# Tuning a minibinder against YjaB, residue by residue

Our starting design is a 77-residue helical minibinder set against YjaB, a bacterial N-acetyltransferase. All structures here are predicted, and every effect on binding is judged from those models, not from measurement.

Target sequence: MIQKVNKTEYPELISVWESSVKATHDFLKPEDFIFYKELIPNFFDNVSLYCIKNDQQQIIGFVGTHDESLEMLFVTADQIGKGIGKRLLLYAINELKISKVDVNKENQTATSFYKHFGFEVKSTSDLDGCGKPYPILHLELTKKPLN

Starting design: FNMMDRLEKKYKGKKFSDFTEEELNNAKGVIRSMYKVYKREGERSPYTKEEYAELVQRAFGISLDEYLQLLNEVKAE

Structure prediction before any mutation:
Amino acid sequence: MIQKVNKTEYPELISVWESSVKATHDFLKPEDFIFYKELIPNFFDNVSLYCIKNDQQQIIGFVGTHDESLEMLFVTADQIGKGIGKRLLLYAINELKISKVDVNKENQTATSFYKHFGFEVKSTSDLDGCGKPYPILHLELTKKPLN
Amino acid sequence: FNMMDRLEKKYKGKKFSDFTEEELNNAKGVIRSMYKVYKREGERSPYTKEEYAELVQRAFGISLDEYLQLLNEVKAE
Repeated sequence: MIQKVNKTEYPELISVWESSVKATHDFLKPEDFIFYKELIPNFFDNVSLYCIKNDQQQIIGFVGTHDESLEMLFVTADQIGKGIGKRLLLYAINELKISKVDVNKENQTATSFYKHFGFEVKSTSDLDGCGKPYPILHLELTKKPLN
Repeated sequence: FNMMDRLEKKYKGKKFSDFTEEELNNAKGVIRSMYKVYKREGERSPYTKEEYAELVQRAFGISLDEYLQLLNEVKAE
């Protein structure tokens, strides 16, 4: 069941983010990872946050959206490949009405995932939003997923 | 990681004098995170002190003097 994240759960979101990024972003330099980990909590209040929990009420994945944009989608490392990301993405598309997502070009798994659900690359940036040399693909939904 | 660009869009055209308490806290939160990394990492910090200042000025559309005001408030915590 997808449910809204309370502010008291933000520390748990940081743990989910860390687990996910370590598993999916091995291209990041350690100093950049540390910087992004320290910075990310400042953005939780700027997005609408929803999560999936396991039977022990622990957050195993979350999504953050703002307007038409998917800003965050992270799944704990041990839950990757188990359909949690699909459930969160479809909720974001169908219920939260997002149509845009940015993804690190070097995160090939995530890029393939979004393309599978009907997103296309519309443009690229050579630098990320903090000016680091981590290229970004700017994707837009061009065909709503059937399932 | 494009969240700094989102901040730039959100604050575009907004005067520092018009920032709400929530917006001031958002800017201070970003500054606090950057200051913590800068102090902890020293020479290994991913950005110089000047580069951190420039990132914040761009993201929130504030001047150097306004940035320094907020930085001093963060340091006083």

The binder's N-terminus rests against the target, with F1 touching W17, H25, L28 and Y36. In its first helix, M3 and L7 lie on the target's F43, and R6 forms a salt bridge with the target's E71. Its second helix runs along the target's F35, E38, L39 and N42. The following loop and third helix reach back to F35 and across to the target loop holding G129, C130 and K132.

Each candidate is built from the running best and compared with it.

## Candidate 1: position 26

With N to Q at position 26, is the binder predicted to hold onto the target as well as before?

Result: Yes, and even better. In the binder's second helix, N26 only grazes the target's N42 and N46. Glutamine carries the same amide one carbon farther out and hydrogen-bonds to N46, so the extra reach probably explains the gain. Binder M4 loses contact with target G129, and binder R6 with target H66, but the balance is favorable. This becomes the running best.

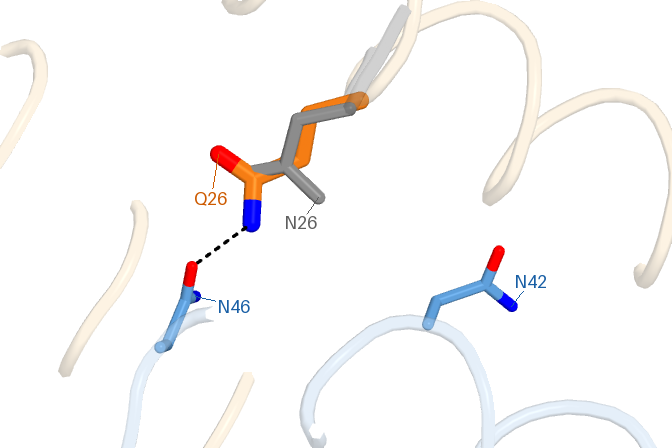
N to Q at position 26 near the target's N42 and N46, with the old side chain gray, the new one orange and target residues blue. The close-ups each come from a single predicted structure, whose polar contacts are dashed; the discussion ignores those that don't recur across predictions.

## Candidate 2: position 55

If the binder carried L to A at position 55, would its predicted binding get stronger?

Result: No, it would weaken sharply. L55 extends from the third helix to rest on the target's C130, while alanine makes no lasting contact. Losing that nonpolar cover is the likely cost, and a new contact between binder M3 and target E71 does not offset it. L55 stays.

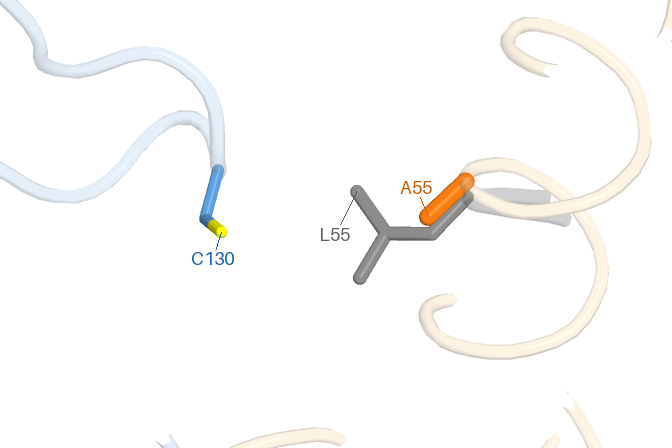
L to A at position 55, beside the target's C130.

## Candidate 3: position 1

Does F to Y at position 1 enhance modelled affinity over the running best?

Result: No, it diminishes it. In the running best, F1 nestles against the target's W17 and Y36, and its backbone hydrogen-bonds to that of target G129. Tyrosine gives these up and leans on the target's H25. The added hydroxyl may be a poor fit among the aromatic rings, displacing the residue. We keep F1.

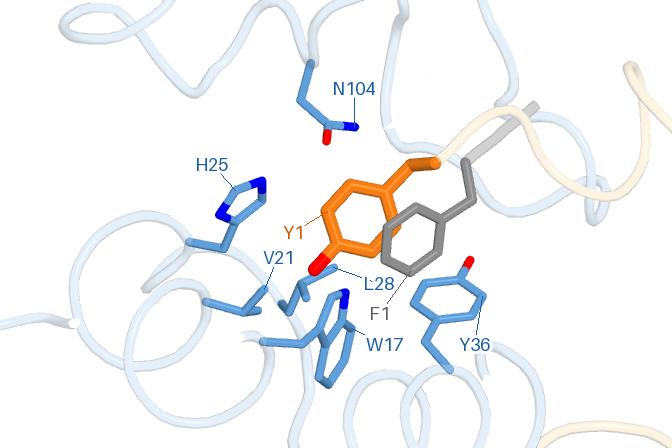
F to Y at position 1, among target residues including W17, H25 and Y36.

## Candidate 4: positions 3, 33 and 47

M to D at position 3, S to D at position 33 and Y to M at position 47: keep or toss?

Result: Toss; predicted binding is far worse. The model cannot place this variant reliably, so we can reason only from the old contacts. Binder M3 lies on target F43, S33 sits against target E38 and L39 while hydrogen-bonding to N42, and Y47 covers target F35 and K132. Aspartates beside an aromatic ring and a glutamate look unfavorable, but no single replacement can be blamed.

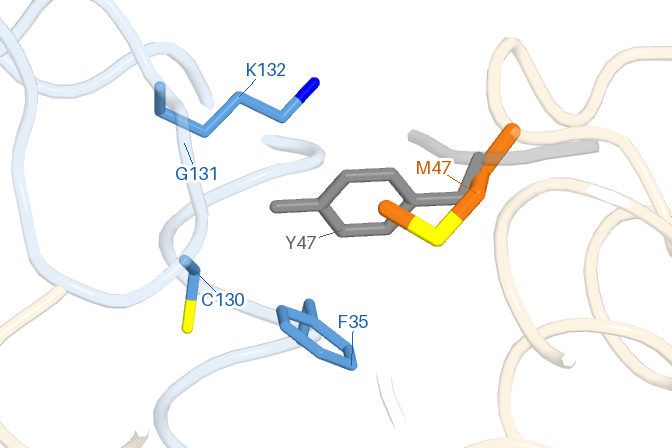
Y to M at position 47, with the variant laid onto the earlier design's pose near the target's F35, C130 and K132.

## Candidate 5: positions 1, 9 and 34

What's the verdict on F to M at position 1, K to R at position 9 and M to L at position 34?

Result: Unfavorable, with much weaker predicted binding. M1 keeps the backbone hydrogen bond to the target's G129 but leaves W17 and Y36 for H25. Neither residue at binder position 9 holds a contact, and L34 touches the target's F35 as M34 does. The lost aromatic packing is a plausible cause, though the replacements cannot be separated here. None is carried forward.

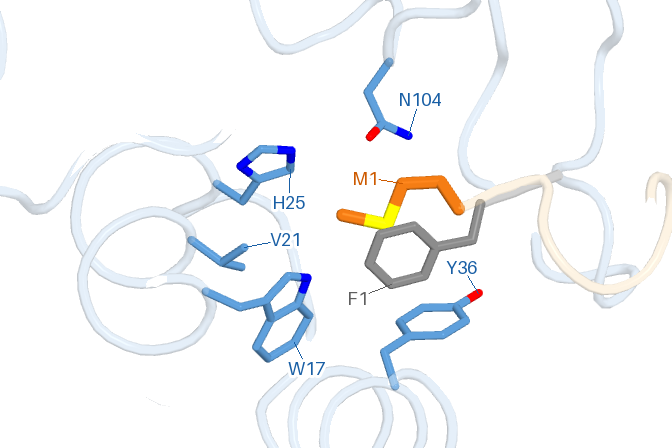
F to M at position 1, with target residues including W17, H25 and Y36.

## Candidate 6: position 26

Is Q to V at position 26 likely to harm binding?

Result: Yes, the predicted harm is large. Short, nonpolar valine cannot reproduce the hydrogen bond from Q26 to the target's N46, and it finds no other stable contact. Its branched shape is also less suited to a helix, which may add to the loss. Binder M3 picks up target E71, but Q26 stays.

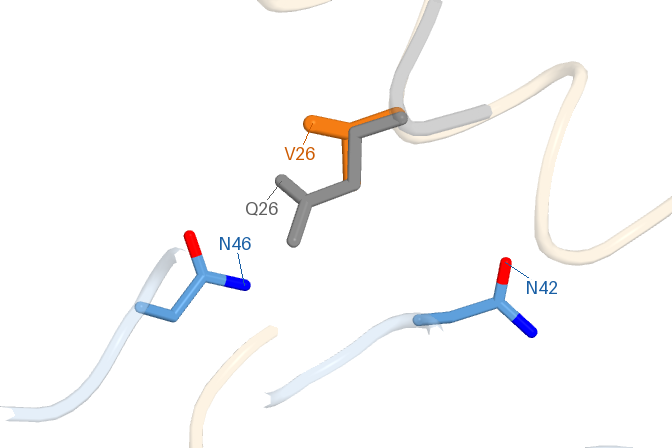
Q to V at position 26, facing the target's N42 and N46.

## Candidate 7: position 46

With P to M at position 46, is the binder expected to grip the target as well as before?

Result: No, it holds on far less well. P46, in the loop after the second helix, touches the target's E31 and F35 and hydrogen-bonds through its backbone to K132. M46 keeps none of this, suggesting that proline's rigid ring holds the loop in position. Elsewhere, binder M4 lets go of target L39 while binder M3 gains target E71. Proline remains.

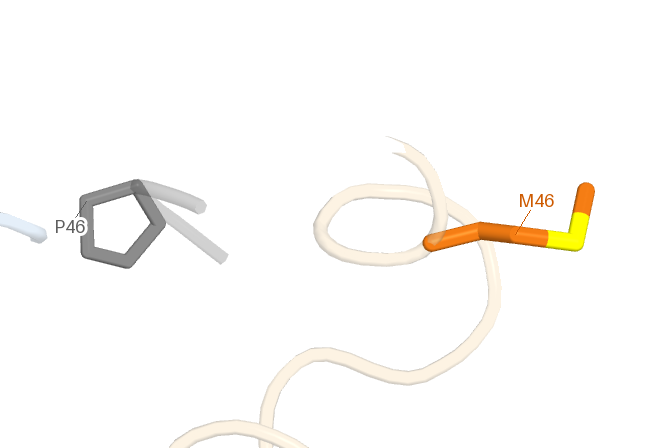
P to M at position 46, with the old binder laid onto the new pose and no target residue close enough to draw.

## Candidate 8: position 30

Would V to Q at position 30 strengthen predicted binding?

Result: No, it would weaken it greatly. V30, in the second helix, sits against the target's N42 and hydrogen-bonds to it through the backbone. The glutamine variant has no trustworthy pose, so its contacts are unknown. A longer, polar side chain may not fit where the helices come this close. We keep V30.

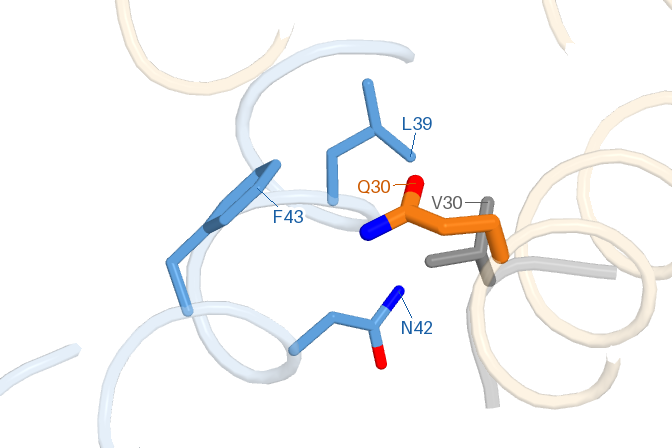
V to Q at position 30, near the target's L39, N42 and F43.

## Candidate 9: position 37

Does V to P at position 37 give higher modelled affinity than the running best?

Result: No, far lower. V37 presses on the target's F35 and E38, and with proline the model finds no convincing arrangement of the complex. Proline lacks the backbone NH that a helix uses for hydrogen bonding, so it probably distorts the second helix, which carries much of the interface. Valine stays.

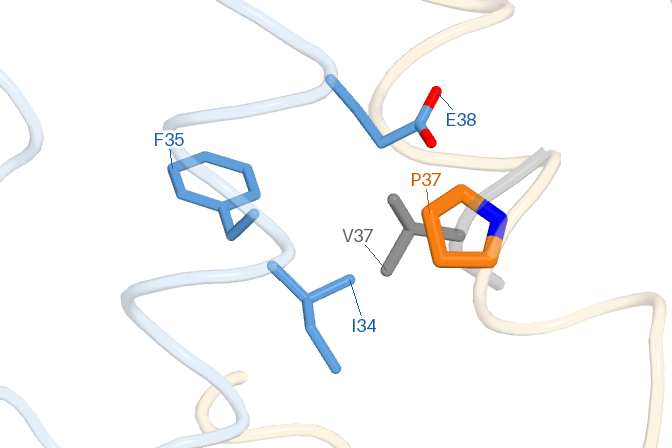
V to P at position 37, beside the target's I34, F35 and E38.

## Candidate 10: position 1

F to Q at position 1: keep or toss, as far as binding goes?

Result: Toss; predicted binding worsens. Q1 merely brushes the target's Y36, N104 and the loop from D128 to C130. The packing on W17 and the backbone bond to G129 disappear, although binder M4 regains contact with G129. As with tyrosine and methionine, the new residue fails to settle on W17 and Y36, which suggests a preference for a plain aromatic ring.

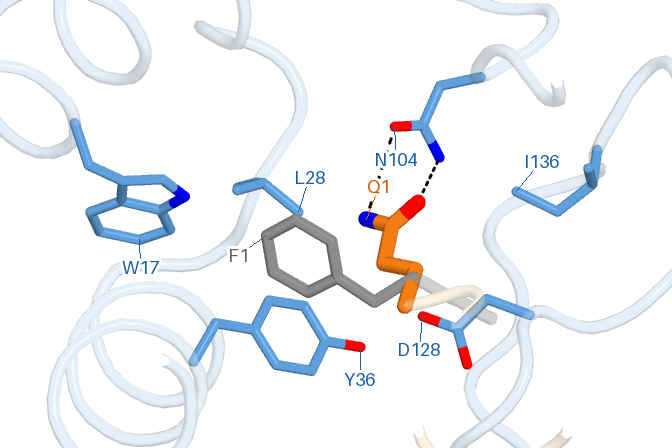
F to Q at position 1, among target residues including W17, Y36, N104 and D128.

## Candidate 11: position 41

What's the verdict on E to L at position 41?

Result: Favorable: predicted binding improves. Late in the second helix, E41 hardly reaches the target's I34. Leucine lies against both I34 and the target's E31. It likely helps by covering nonpolar surface and removing a negative charge near a target glutamate. The salt bridge from binder R40 to target E38 is lost, yet this candidate becomes the running best.

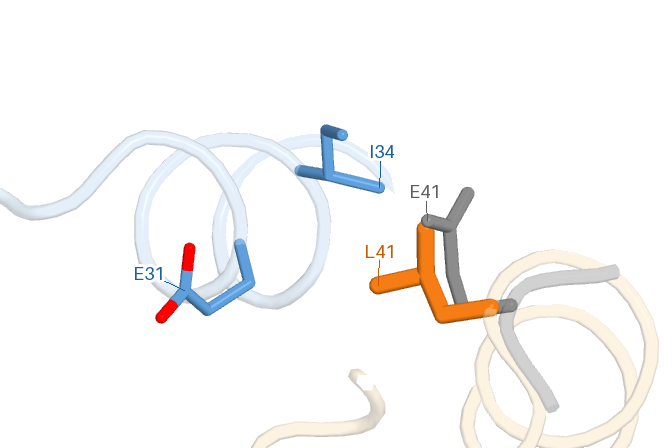
E to L at position 41, next to the target's E31 and I34.

## Candidate 12: position 36

Is K to Y at position 36 likely to be harmful to binding?

Result: Yes, it is predicted to hurt. The binder's K36 lies along the target's E38 and forms a salt bridge with it. Tyrosine preserves the packing but has no positive charge. The missing ion pair is the simplest explanation, especially now that binder R40 no longer supplies one. K36 stays.

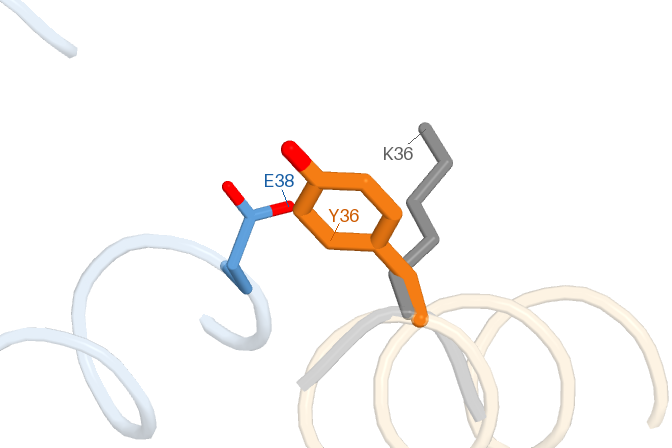
K to Y at position 36, beside the target's E38.

## Candidate 13: position 3

With M to Q at position 3, does the modelled binder hold on as well as before?

Result: Yes, about as well. In the first helix, Q3 still rests on the target's F43 and adds a hydrogen bond to the target's E71. Binder F1 also gains contact with target L39. The new bond may only repay the cost of taking a polar amide out of water. With no clear gain, the running best keeps M3.

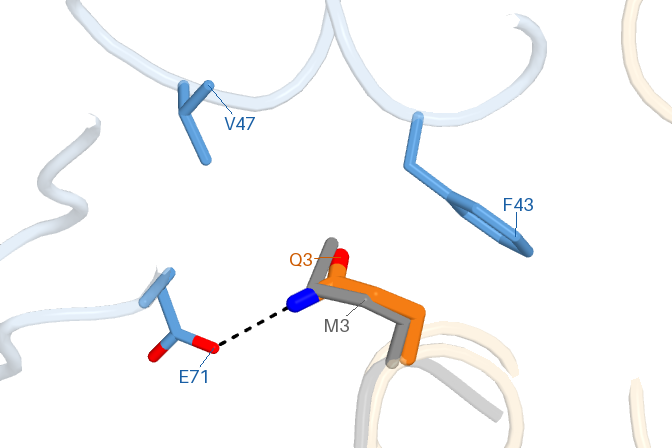
M to Q at position 3, near the target's F43, V47 and E71.

## Candidate 14: positions 21, 23 and 47

If the binder carried E to Q at position 21, E to D at position 23 and Y to F at position 47, would predicted binding get stronger?

Result: Yes, it would. Binder positions 21 and 23 have no persistent target contact before or after. At position 47, phenylalanine keeps the packing on the target's F35 and K132, and trades tyrosine's hydrogen bond to the C130 backbone for packing on C130. A fully nonpolar ring may suit this spot, but the gain belongs to the three replacements together. All enter the running best.

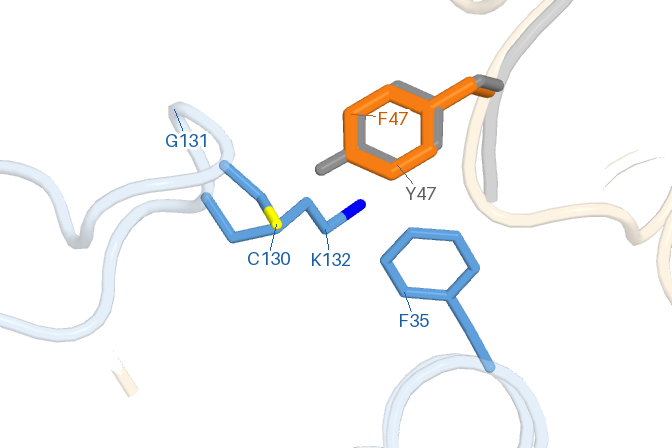
Y to F at position 47, with the target's F35, C130, G131 and K132.

## Candidate 15: position 29

Does G to V at position 29 enhance computed affinity over the running best?

Result: No, it is greatly diminished. G29 just skims the target's N42, whereas valine packs against it. However, binder V30 loses its own packing on N42, binder S33 loses target L39, and binder N2 loses its hydrogen bond to the target's G129 backbone. The added bulk seems to wedge the helices apart, so glycine stays.

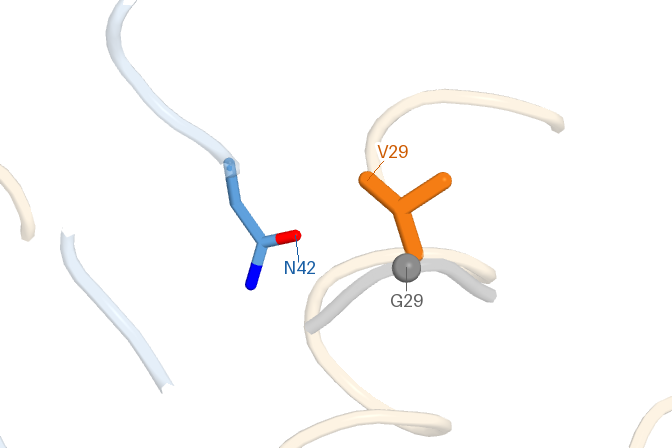
G to V at position 29, beside the target's N42.

## Candidate 16: position 26

Q to D at position 26: keep or toss?

Result: Toss; modelled binding worsens. In the running best, Q26 hydrogen-bonds to the target's N46 and the backbone of N42. Aspartate, which is shorter and has no side-chain hydrogen-bond donor, holds neither. Binder R6 also loses its packing on target E71, while binder M34 gains target L39. Alongside asparagine and valine, this suggests the position needs both length and an amide.

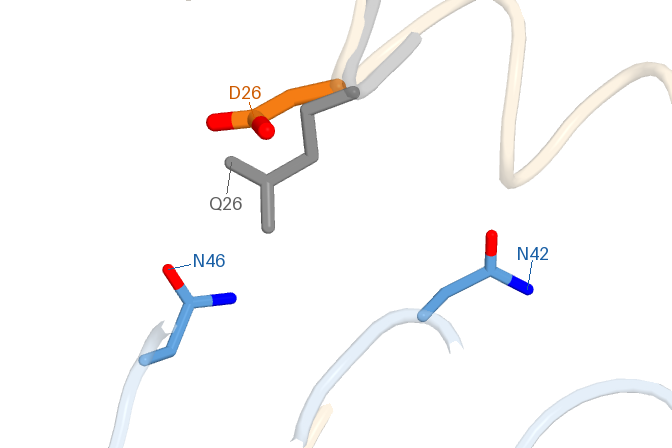
Q to D at position 26, facing the target's N42 and N46.

## Candidate 17: position 47

What's the verdict on F to W at position 47?

Result: Unfavorable, with weaker predicted binding. Tryptophan touches the target's F35, C130 and K132 just as phenylalanine does, so the contacts do not explain the drop. The larger ring may fit less comfortably. F47 stays.

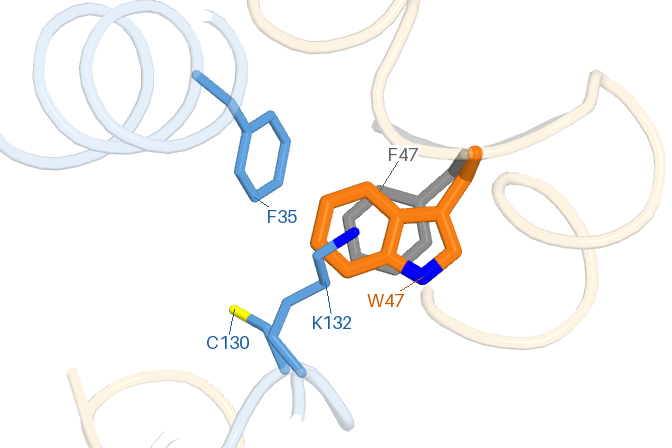
F to W at position 47, against the target's F35, C130 and K132.

## The finished design

The overall best is candidate 14. It carries E to Q at position 21, E to D at position 23, N to Q at position 26, E to L at position 41 and Y to F at position 47. Its interface is modelled with confidence, and its predicted binding is far better than that of the starting design.

Final design: FNMMDRLEKKYKGKKFSDFTQEDLNQAKGVIRSMYKVYKRLGERSPFTKEEYAELVQRAFGISLDEYLQLLNEVKAE

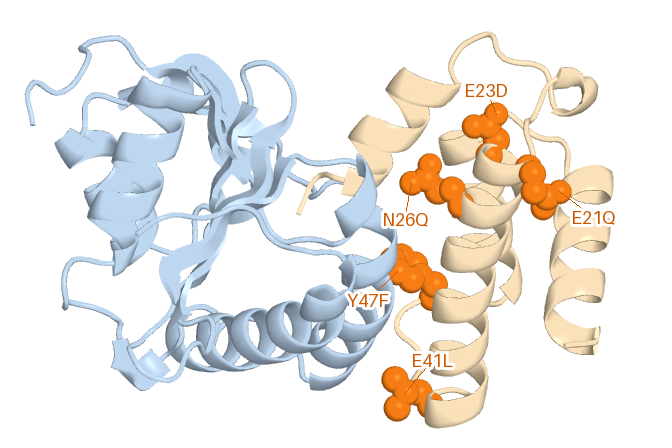
The whole final complex, with the target pale blue, the binder pale orange and the side chains that differ from the start as orange spheres.

## What YjaB wants from a binder

The predictions favor nonpolar side chains of the right size. On the binder, that means phenylalanine at position 1 for the target's W17 and Y36, leucine at 41 for E31 and I34, and leucine at 55 for C130. Binder M34, V37, P46 and F47 gather around the target's F35. At binder position 47, phenylalanine fares better than tryptophan, though its advantage over tyrosine is never isolated.

Among polar contacts, the models favor glutamine at binder position 26, reaching the target's N42 and N46, and lysine over tyrosine at 36, although the lysine's salt bridge to target E38 is not evident in the final model. Binder N2, R6 and S33 hold the target's D102, E71 and N42 respectively, but none is tested alone. Binder position 3 accepts methionine or glutamine against the target's F43.

The predictions argue against enlarging binder G29 or V30 near the target's N42, putting proline into the second helix at 37, or removing it from the loop at 46. A new contact is favored only when it costs little of the existing fit.